User: Which surface of the target does this nanobody cover? The target is a PadR N-terminal domain-containing transcription regulator from unclassified Candidatus Epulonipiscium.

Target sequence: MNTQLLILQLLSKQDMYGYEMIEELKVKSGEAFDLKVGTLYPLLHKLEINGHVKSYERVTETNKVRKYYSLTPKGEKLLGIQKSDWKKYMTAVQKVLGSNIYE

Starting nanobody: EVQLVESGGGLVQAGGSLGLSCSASGLTVSDVEMGWYRQAPGKQREFVARIMISGRIKYADTVKGRFTISRDNAKNTVYLQMNSLKPEDTAVYYCSSFRSRNSHYWGQGTLVTVSS

This is the structural model for those sequences.
Amino acid sequence: MNTQLLILQLLSKQDMYGYEMIEELKVKSGEAFDLKVGTLYPLLHKLEINGHVKSYERVTETNKVRKYYSLTPKGEKLLGIQKSDWKKYMTAVQKVLGSNIYE
Amino acid sequence: EVQLVESGGGLVQAGGSLGLSCSASGLTVSDVEMGWYRQAPGKQREFVARIMISGRIKYADTVKGRFTISRDNAKNTVYLQMNSLKPEDTAVYYCSSFRSRNSHYWGQGTLVTVSS
């Protein structure tokens, strides 16, 4: 699965901190995805270095300072490309399988 | 223009209950994180409760089990039901919305006074 696509999609709706993304993804997928911190944080680092997200600090519900991530305009473009690529991938898989796997 | 208007504040005796409302305009409450914060005299504003777009809810430890946040998407309104009130709950209660660093709005506040 393309974890980058999912994270970009979450951030397109709202700025979030890392653990919040894990919880939101789990809820939105009906428990299908259980993203691990060891996968998430290297991805966020890469996205930030490449200019697709930015980070800032915000005080949270526990009065702790948390690092929030925001989708940049460059990140919005990447999300659009990733969605298009995913659609092409799914179409190609459907053709190979020869039937609608969602029947 | 985003506006958040709190109502329902007042004077209540310890052990009592009070319901607050936050009526929103200029945004849709189901499209953003909505929350309640409070500020007691001489203290910093503190988190009380929030409800995420997905419906996930978080509470401050000091109000867990006593307060309930909810939203009514049809009325574009967020609520805070406060039960088992204590004098320590006396504060100005603020409704907030959060989407991003540049899209974070506050209401004017509603005063809740809990007498012993």

Advisor: It covers an acidic helix face carrying E20, E23 and E24, the stretch from K13 to D15, and a strand surface presenting Y56, R58, E61 and Y68. The binder's CDR2 lies against the helix, while CDR3 reaches the target's D15 and the strands. Numbering is sequential along each chain, with no antibody scheme. All structures here are computed, and every effect on binding is inferred from how their interfaces rate, with nothing measured. Each step edits the incumbent, the best binder so far.

User: What does M52H+S100N do?

Advisor: M52 in CDR2 rests against target E20 and E24, and S100 in CDR3 only grazes target D15 and Y56. Predicted binding is greatly reduced. H52 adds a hydrogen bond to target E20, but binder R101 loses its backbone bond to target Y56. A rigid ring may fit less well than flexible methionine, though neither edit is isolated.

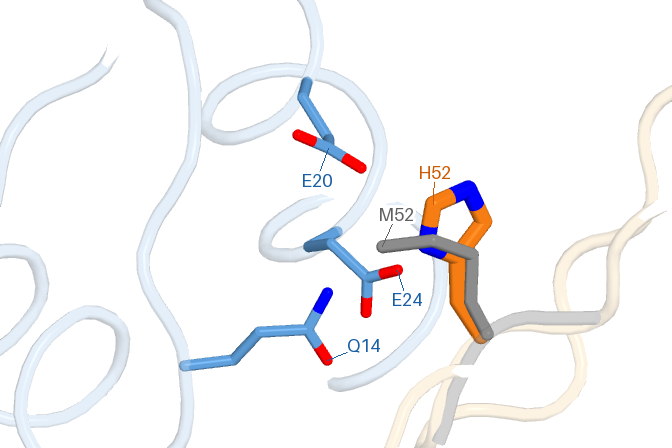
M52H beside target Q14, E20 and E24, with the old side chain gray, the new one orange and target residues blue. The close-ups each come from a single predicted structure, whose polar contacts are dashed; the discussion ignores those that don't recur across predictions.

User: What about I57T?

Advisor: I57 in CDR2 has no lasting contact with the target. Predicted binding is improved, and I57T enters the incumbent. T57 makes no lasting contact either, but binder E33 and S54 gain backbone hydrogen bonds to target Q14 and E24, respectively, while other Q14 contacts shift. The effect is probably indirect, through how the loop sits.

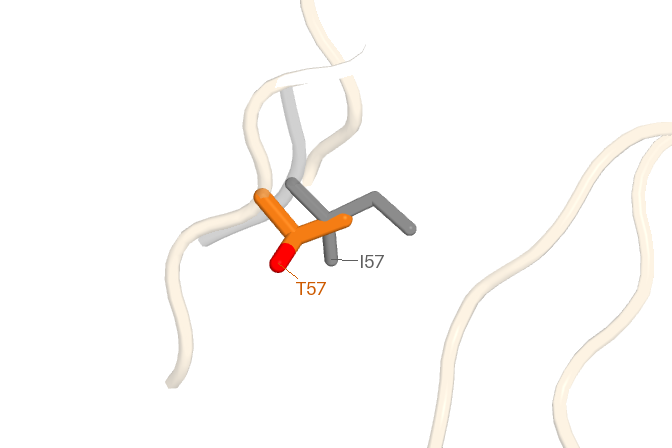
I57T, with no target residue near enough to draw.

User: And S54G+F98T?

Advisor: S54 in CDR2 hydrogen-bonds to target E24 and touches V27. F98 in CDR3 lies against target D15, R58 and Y68, with a backbone bond to Q14. The pair leaves predicted binding sharply reduced, with no reliable placement of the binder. Losing a hydroxyl and an aromatic ring may loosen both loops at once.

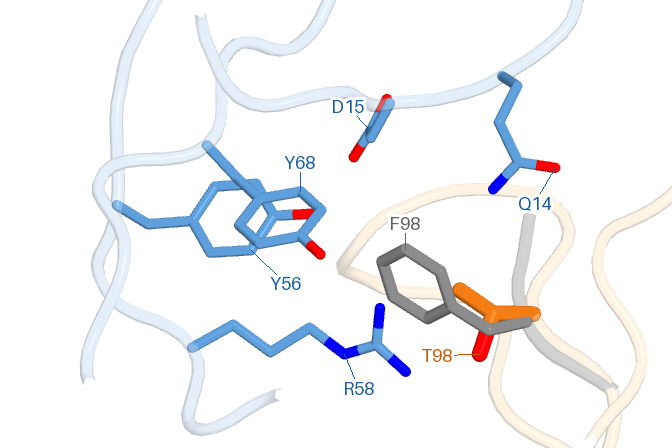
F98T laid onto the earlier pose, near target D15, R58 and Y68.

User: How does E33L+R50W+H104I fare?

Advisor: E33 in CDR1 forms a salt bridge with target R58, which H104 in CDR3 just brushes. R50 in CDR2 pairs with target E20 and E61 and hydrogen-bonds to Y17 and Y68. Predicted binding is much reduced, and the pose is uncertain. Three hydrophobic replacements plausibly suit this charged patch poorly.

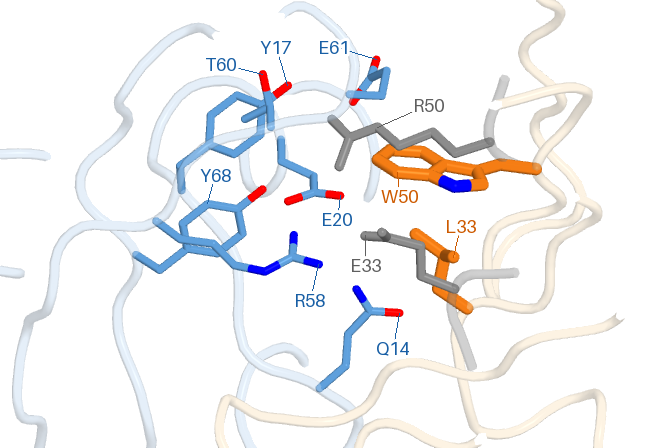
R50W and E33L among target Y17, E20, R58 and E61.

User: What happens with F98I?

Advisor: The binder's F98 ring contacts target D15, R58 and Y68. This edit strongly reduces predicted binding. I98 keeps the backbone bond to target Q14 but loses the packing, and the salt bridges from binder E33 to target R58 and binder R50 to target E20 disappear. Hydrophobicity alone seems insufficient here; the broad, flat ring probably matters.

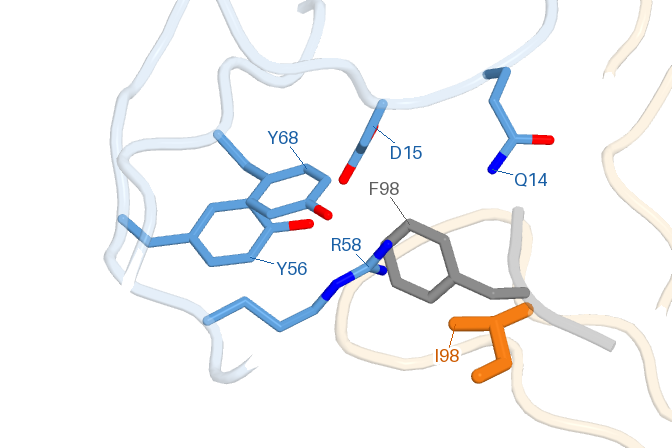
F98I beside target Q14, D15, R58 and Y68.

User: And R101Y?

Advisor: R101 in CDR3 leans on target Y56 and makes backbone hydrogen bonds to D15 and Y56. Predicted binding is heavily reduced. Y101 reaches target K54, but the Y56 backbone bond goes, as does binder E33's salt bridge to target R58. The new contact may pull the loop out of position.

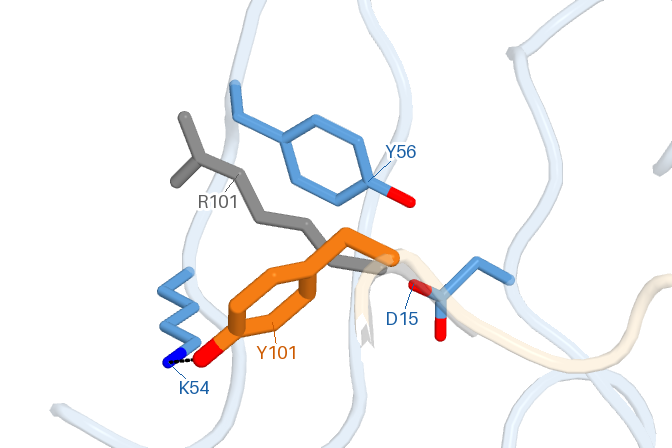
R101Y with target D15, K54 and Y56.

User: What comes of R56W+H104E?

Advisor: R56 in CDR2 forms salt bridges with target E23 and E24 and touches V27, while H104 hardly reaches target R58. Predicted binding is improved, so both edits carry forward. W56 spreads across target Y19, E20, E23, E24 and V27, hydrogen-bonding to E24, and E104 gains a salt bridge to target R58. Either could explain the gain. Even an acidic helix offers a ring some packing surface, since glutamates have nonpolar stems.

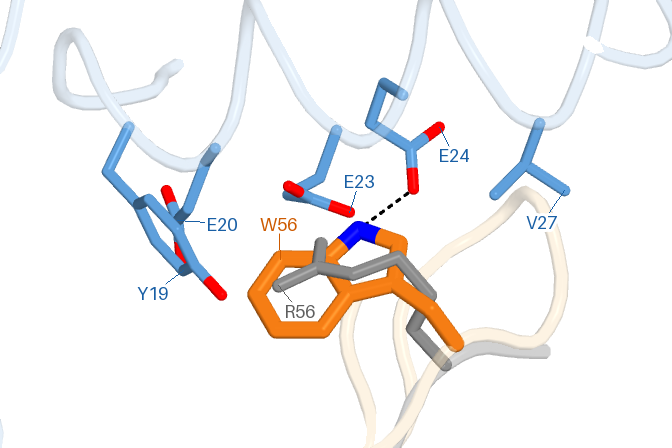
R56W against target Y19, E20, E23, E24 and V27.

User: How about I53Y+R99S?

Advisor: I53 in CDR2 touches target Q14, and R99 in CDR3 hydrogen-bonds along target K13, Q14 and D15. Here predicted binding is greatly reduced. Y53 covers more surface, including target M16 and E24, but S99 retains only the D15 bond, and binder S54 and F98 each lose a backbone bond. The extra packing apparently cannot replace that network.

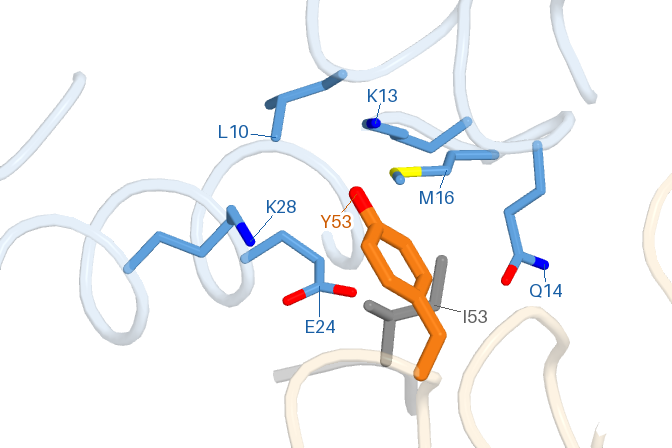
I53Y near target K13, Q14, M16 and E24.

User: What does E33M+M52R+F98P give?

Advisor: E33 pairs with target R58, M52 lies on target E20 and E24, and F98 contacts target Q14, D15, R58 and Y68. Predicted binding is severely reduced, and no dependable pose emerges. Proline removes the aromatic ring and constrains the backbone, making it a plausible culprit among the three.

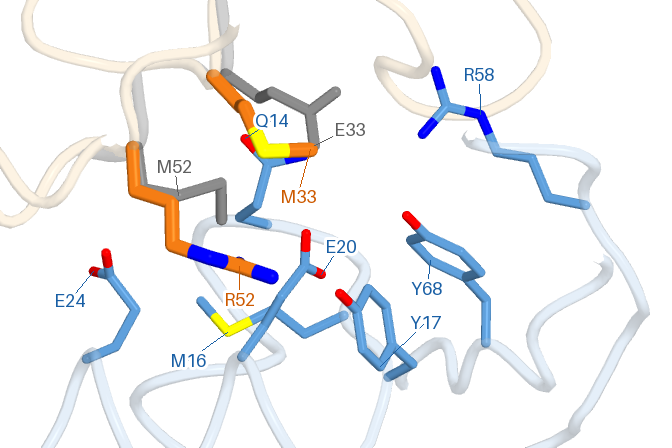
M52R and E33M laid onto the earlier pose, near target E20, E24 and R58.

User: And R50S+I53R?

Advisor: R50 makes salt bridges to target E20 and E61, and I53 rests on target Q14. Predicted binding is essentially unchanged, so the incumbent stays. S50 loses steady contact, while R53 touches target K13 and Q14, near the like-charged K28. Binder K58 now pairs with target E20, which may compensate for losing R50.

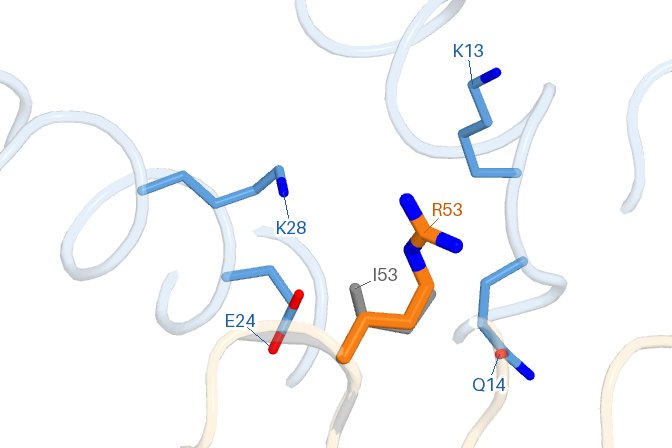
I53R beside target K13, Q14, E24 and K28.

User: What about E33A+I53L+S103D?

Advisor: E33 bonds to target Q14 and R58 but sits near the like-charged E20. I53 touches target Q14, and S103 in CDR3 has no stable partner. This step improves predicted binding and becomes the incumbent. A33 keeps the backbone bond to Q14, L53 still touches Q14, and D103 stays free. Relief of repulsion from E20 may outweigh the lost salt bridge, but no edit can be credited alone.

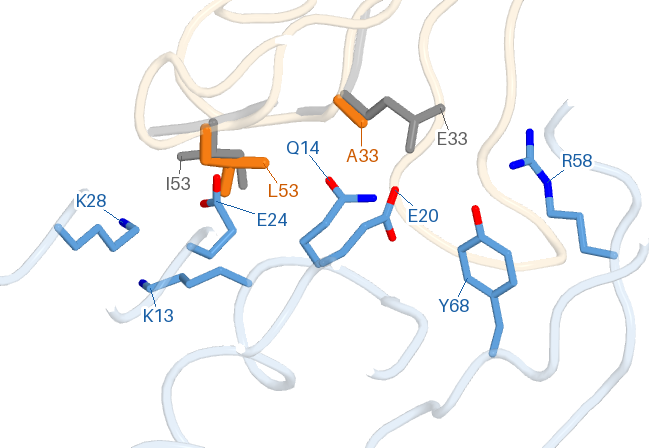
I53L and E33A with target Q14, E20 and R58.

User: How does V32Y+F98Q+E104W turn out?

Advisor: V32 in CDR1 grazes target Q14, F98 sits on target D15, R58 and Y68, and E104 pairs with that same R58. Predicted binding is reduced by a wide margin. Y32 remains peripheral, Q98 holds only the backbone bond to target Q14, and W104 trades the salt bridge for packing. The losses around target R58 are the likely cause.

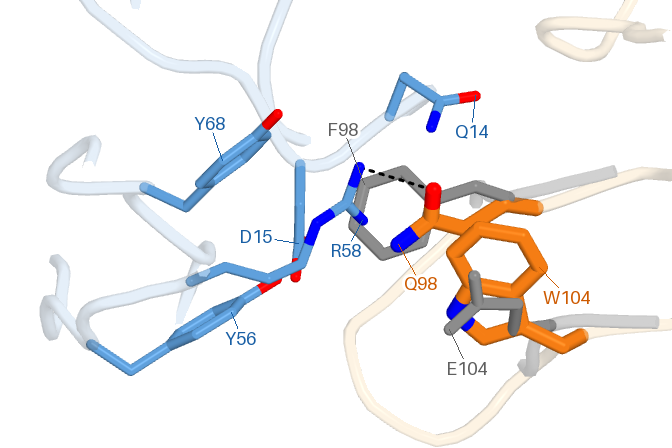
F98Q and E104W near target D15, R58 and Y68.

User: And M52N+K58R+R99S?

Advisor: M52 contacts target M16, E20 and E24. K58 in CDR2 touches target E61 near R66, and R99 has backbone bonds to target Q14 and D15. The result is much reduced predicted binding, without a trustworthy pose. Shortening M52 and R99 may remove support from both loops, though the edits cannot be separated.

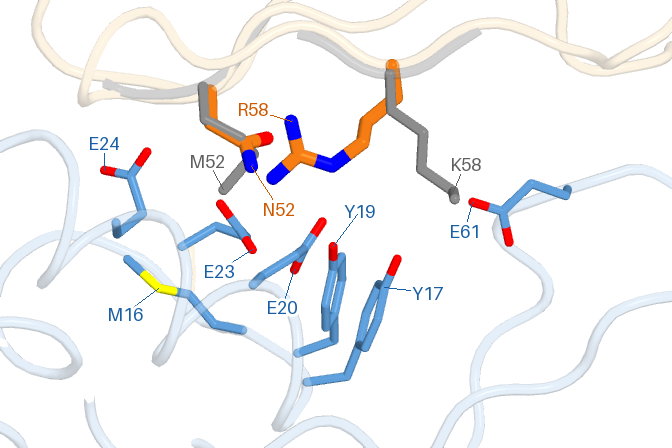
K58R and M52N laid onto the earlier pose, near target M16, E20, E24 and E61.

User: What does S54R do?

Advisor: S54 nestles against target E24, V27 and K28, with backbone and side-chain hydrogen bonds to E24. Predicted binding is sharply reduced, and the binder cannot be placed reliably. Although arginine complements the helix's acidic residues in charge, it is probably too bulky here and may be repelled by target K28.

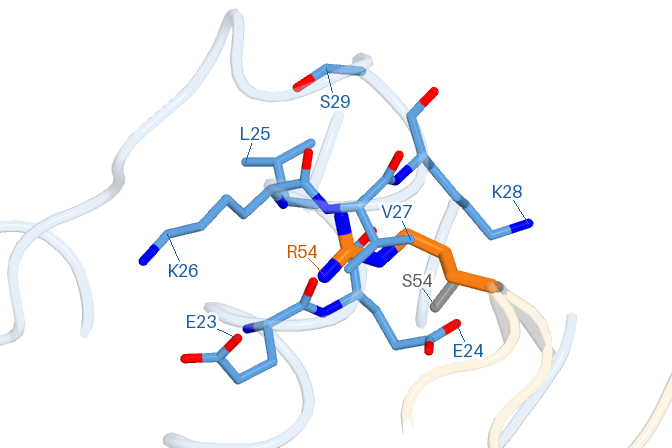
S54R laid onto the earlier pose, beside target E24, V27 and K28.

User: How about A33T+W56R+S100R?

Advisor: A33 has a backbone bond to target Q14, W56 covers target Y19, E20 and E23, and S100 skims target D15 and Y56. Together the edits greatly reduce predicted binding. T33 adds a hydrogen bond to Q14, and R56 and R100 form salt bridges with target E23 and D15, respectively. However, binder F98 and R99 lose their backbone bonds to Q14. Those bonds and the tryptophan's packing may be worth more than the added charge pairs.

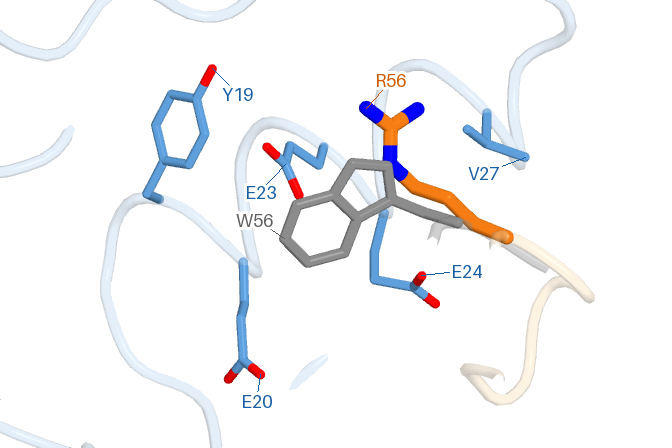
W56R against target Y19, E20, E23 and V27.

User: And M52Y+W56R+R99N?

Advisor: M52 and W56 together cover target M16, Y19, E20, E23 and E24, while R99 bonds to target Q14 and D15. Predicted binding is strongly reduced. With no credible pose, disrupted packing on the helix is only a guess at the cause.

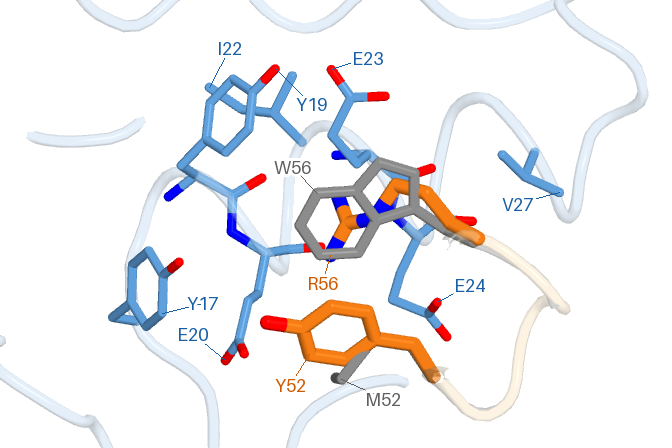
W56R and M52Y laid onto the earlier pose, near target Y19, E20, E23 and E24.

User: What happens with L53V+F98R?

Advisor: L53 touches target Q14, and F98 fits against target D15, R58 and Y68. Predicted binding is heavily reduced, leaving the pose unresolved. Arginine removes the ring and would put a positive charge beside target R58, which seems more disruptive than the valine.

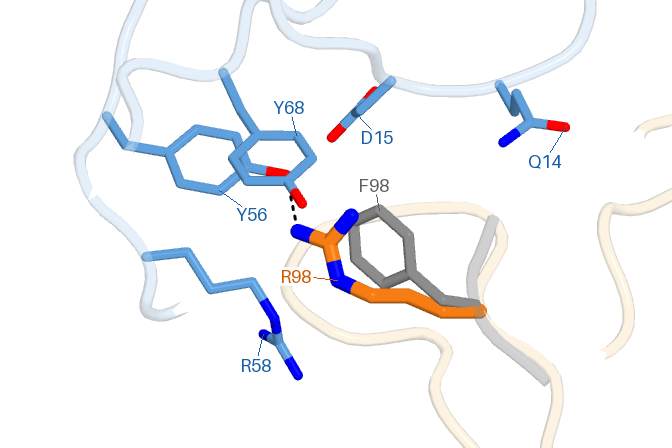
F98R among target D15, R58 and Y68.

User: What about L53P+S100D?

Advisor: L53 lies on target Q14, while S100 has only glancing contact with target D15 and Y56. Predicted binding is much reduced, with no convincing placement. Proline might distort CDR2, or aspartate might repel target D15; there are no reliable contacts to decide between them.

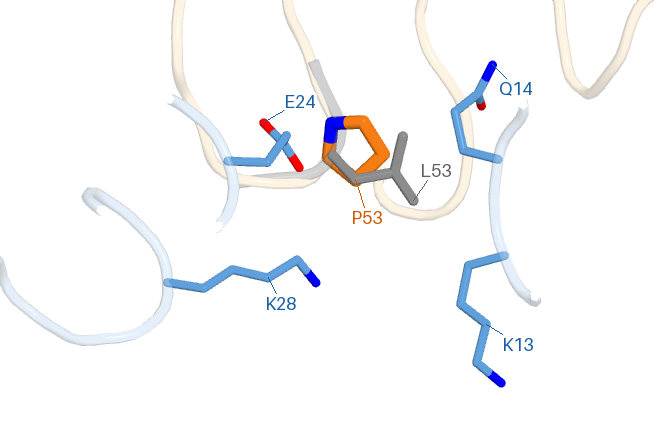
L53P laid onto the earlier pose, near target K13, Q14 and E24.

User: And R99F?

Advisor: R99 makes backbone hydrogen bonds with target Q14 and D15. This single edit greatly reduces predicted binding, and the pose becomes uncertain. Backbone bonds alone do not explain that, but the long polar side chain may help hold the loop where they can form.

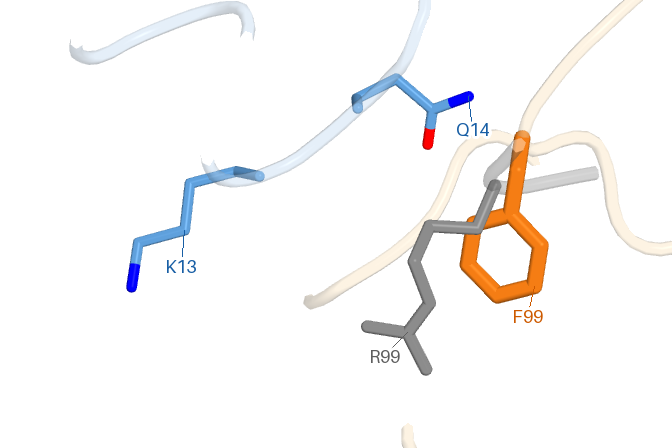
R99F laid onto the earlier pose, beside target K13 and Q14.

User: Which design comes out best, and what does this target want from a binder?

Advisor: The best carries E33A+I53L+R56W+I57T+S103D+H104E. Its predicted binding is greatly improved over the start, and its interface is modelled with confidence.

Final sequence: EVQLVESGGGLVQAGGSLGLSCSASGLTVSDVAMGWYRQAPGKQREFVARIMLSGWTKYADTVKGRFTISRDNAKNTVYLQMNSLKPEDTAVYYCSSFRSRNDEYWGQGTLVTVSS

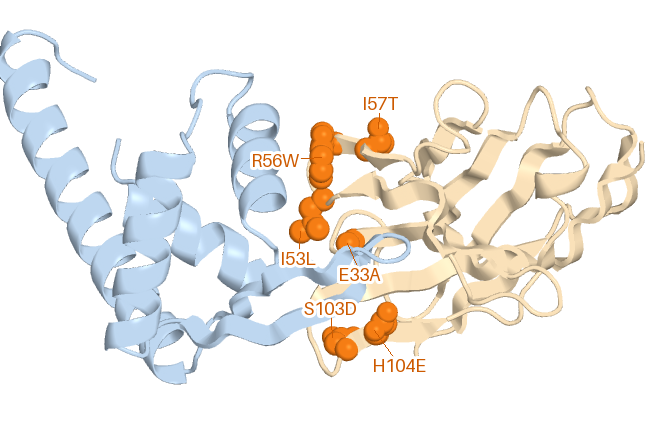
The whole final complex, with the target pale blue, the binder pale orange and side chains that differ from the start as orange spheres.

The predictions favor a CDR3 that keeps its backbone bonds to target Q14, D15 and Y56, with phenylalanine at binder position 98 against target R58 and Y68, and arginines at 99 and 101. Single edits support keeping each of these three residues. On the target helix, they favor a small hydrogen-bonding serine at binder position 54, flanked by flexible methionine at 52 and broad tryptophan at 56, although the evidence for those two comes from combined edits.

With the same caveat, they favor an acid at binder position 104 facing target R58 and a small neutral residue at 33 near target E20. Threonine at 57 appears to help indirectly, and the binder's R50 salt bridges seem replaceable when a neighbor can compensate.

The predictions argue against bulk at binder position 54, losing the ring at 98, and aromatic replacements at 99 or 101. They also disfavor adding side-chain contacts at the expense of existing backbone hydrogen bonds.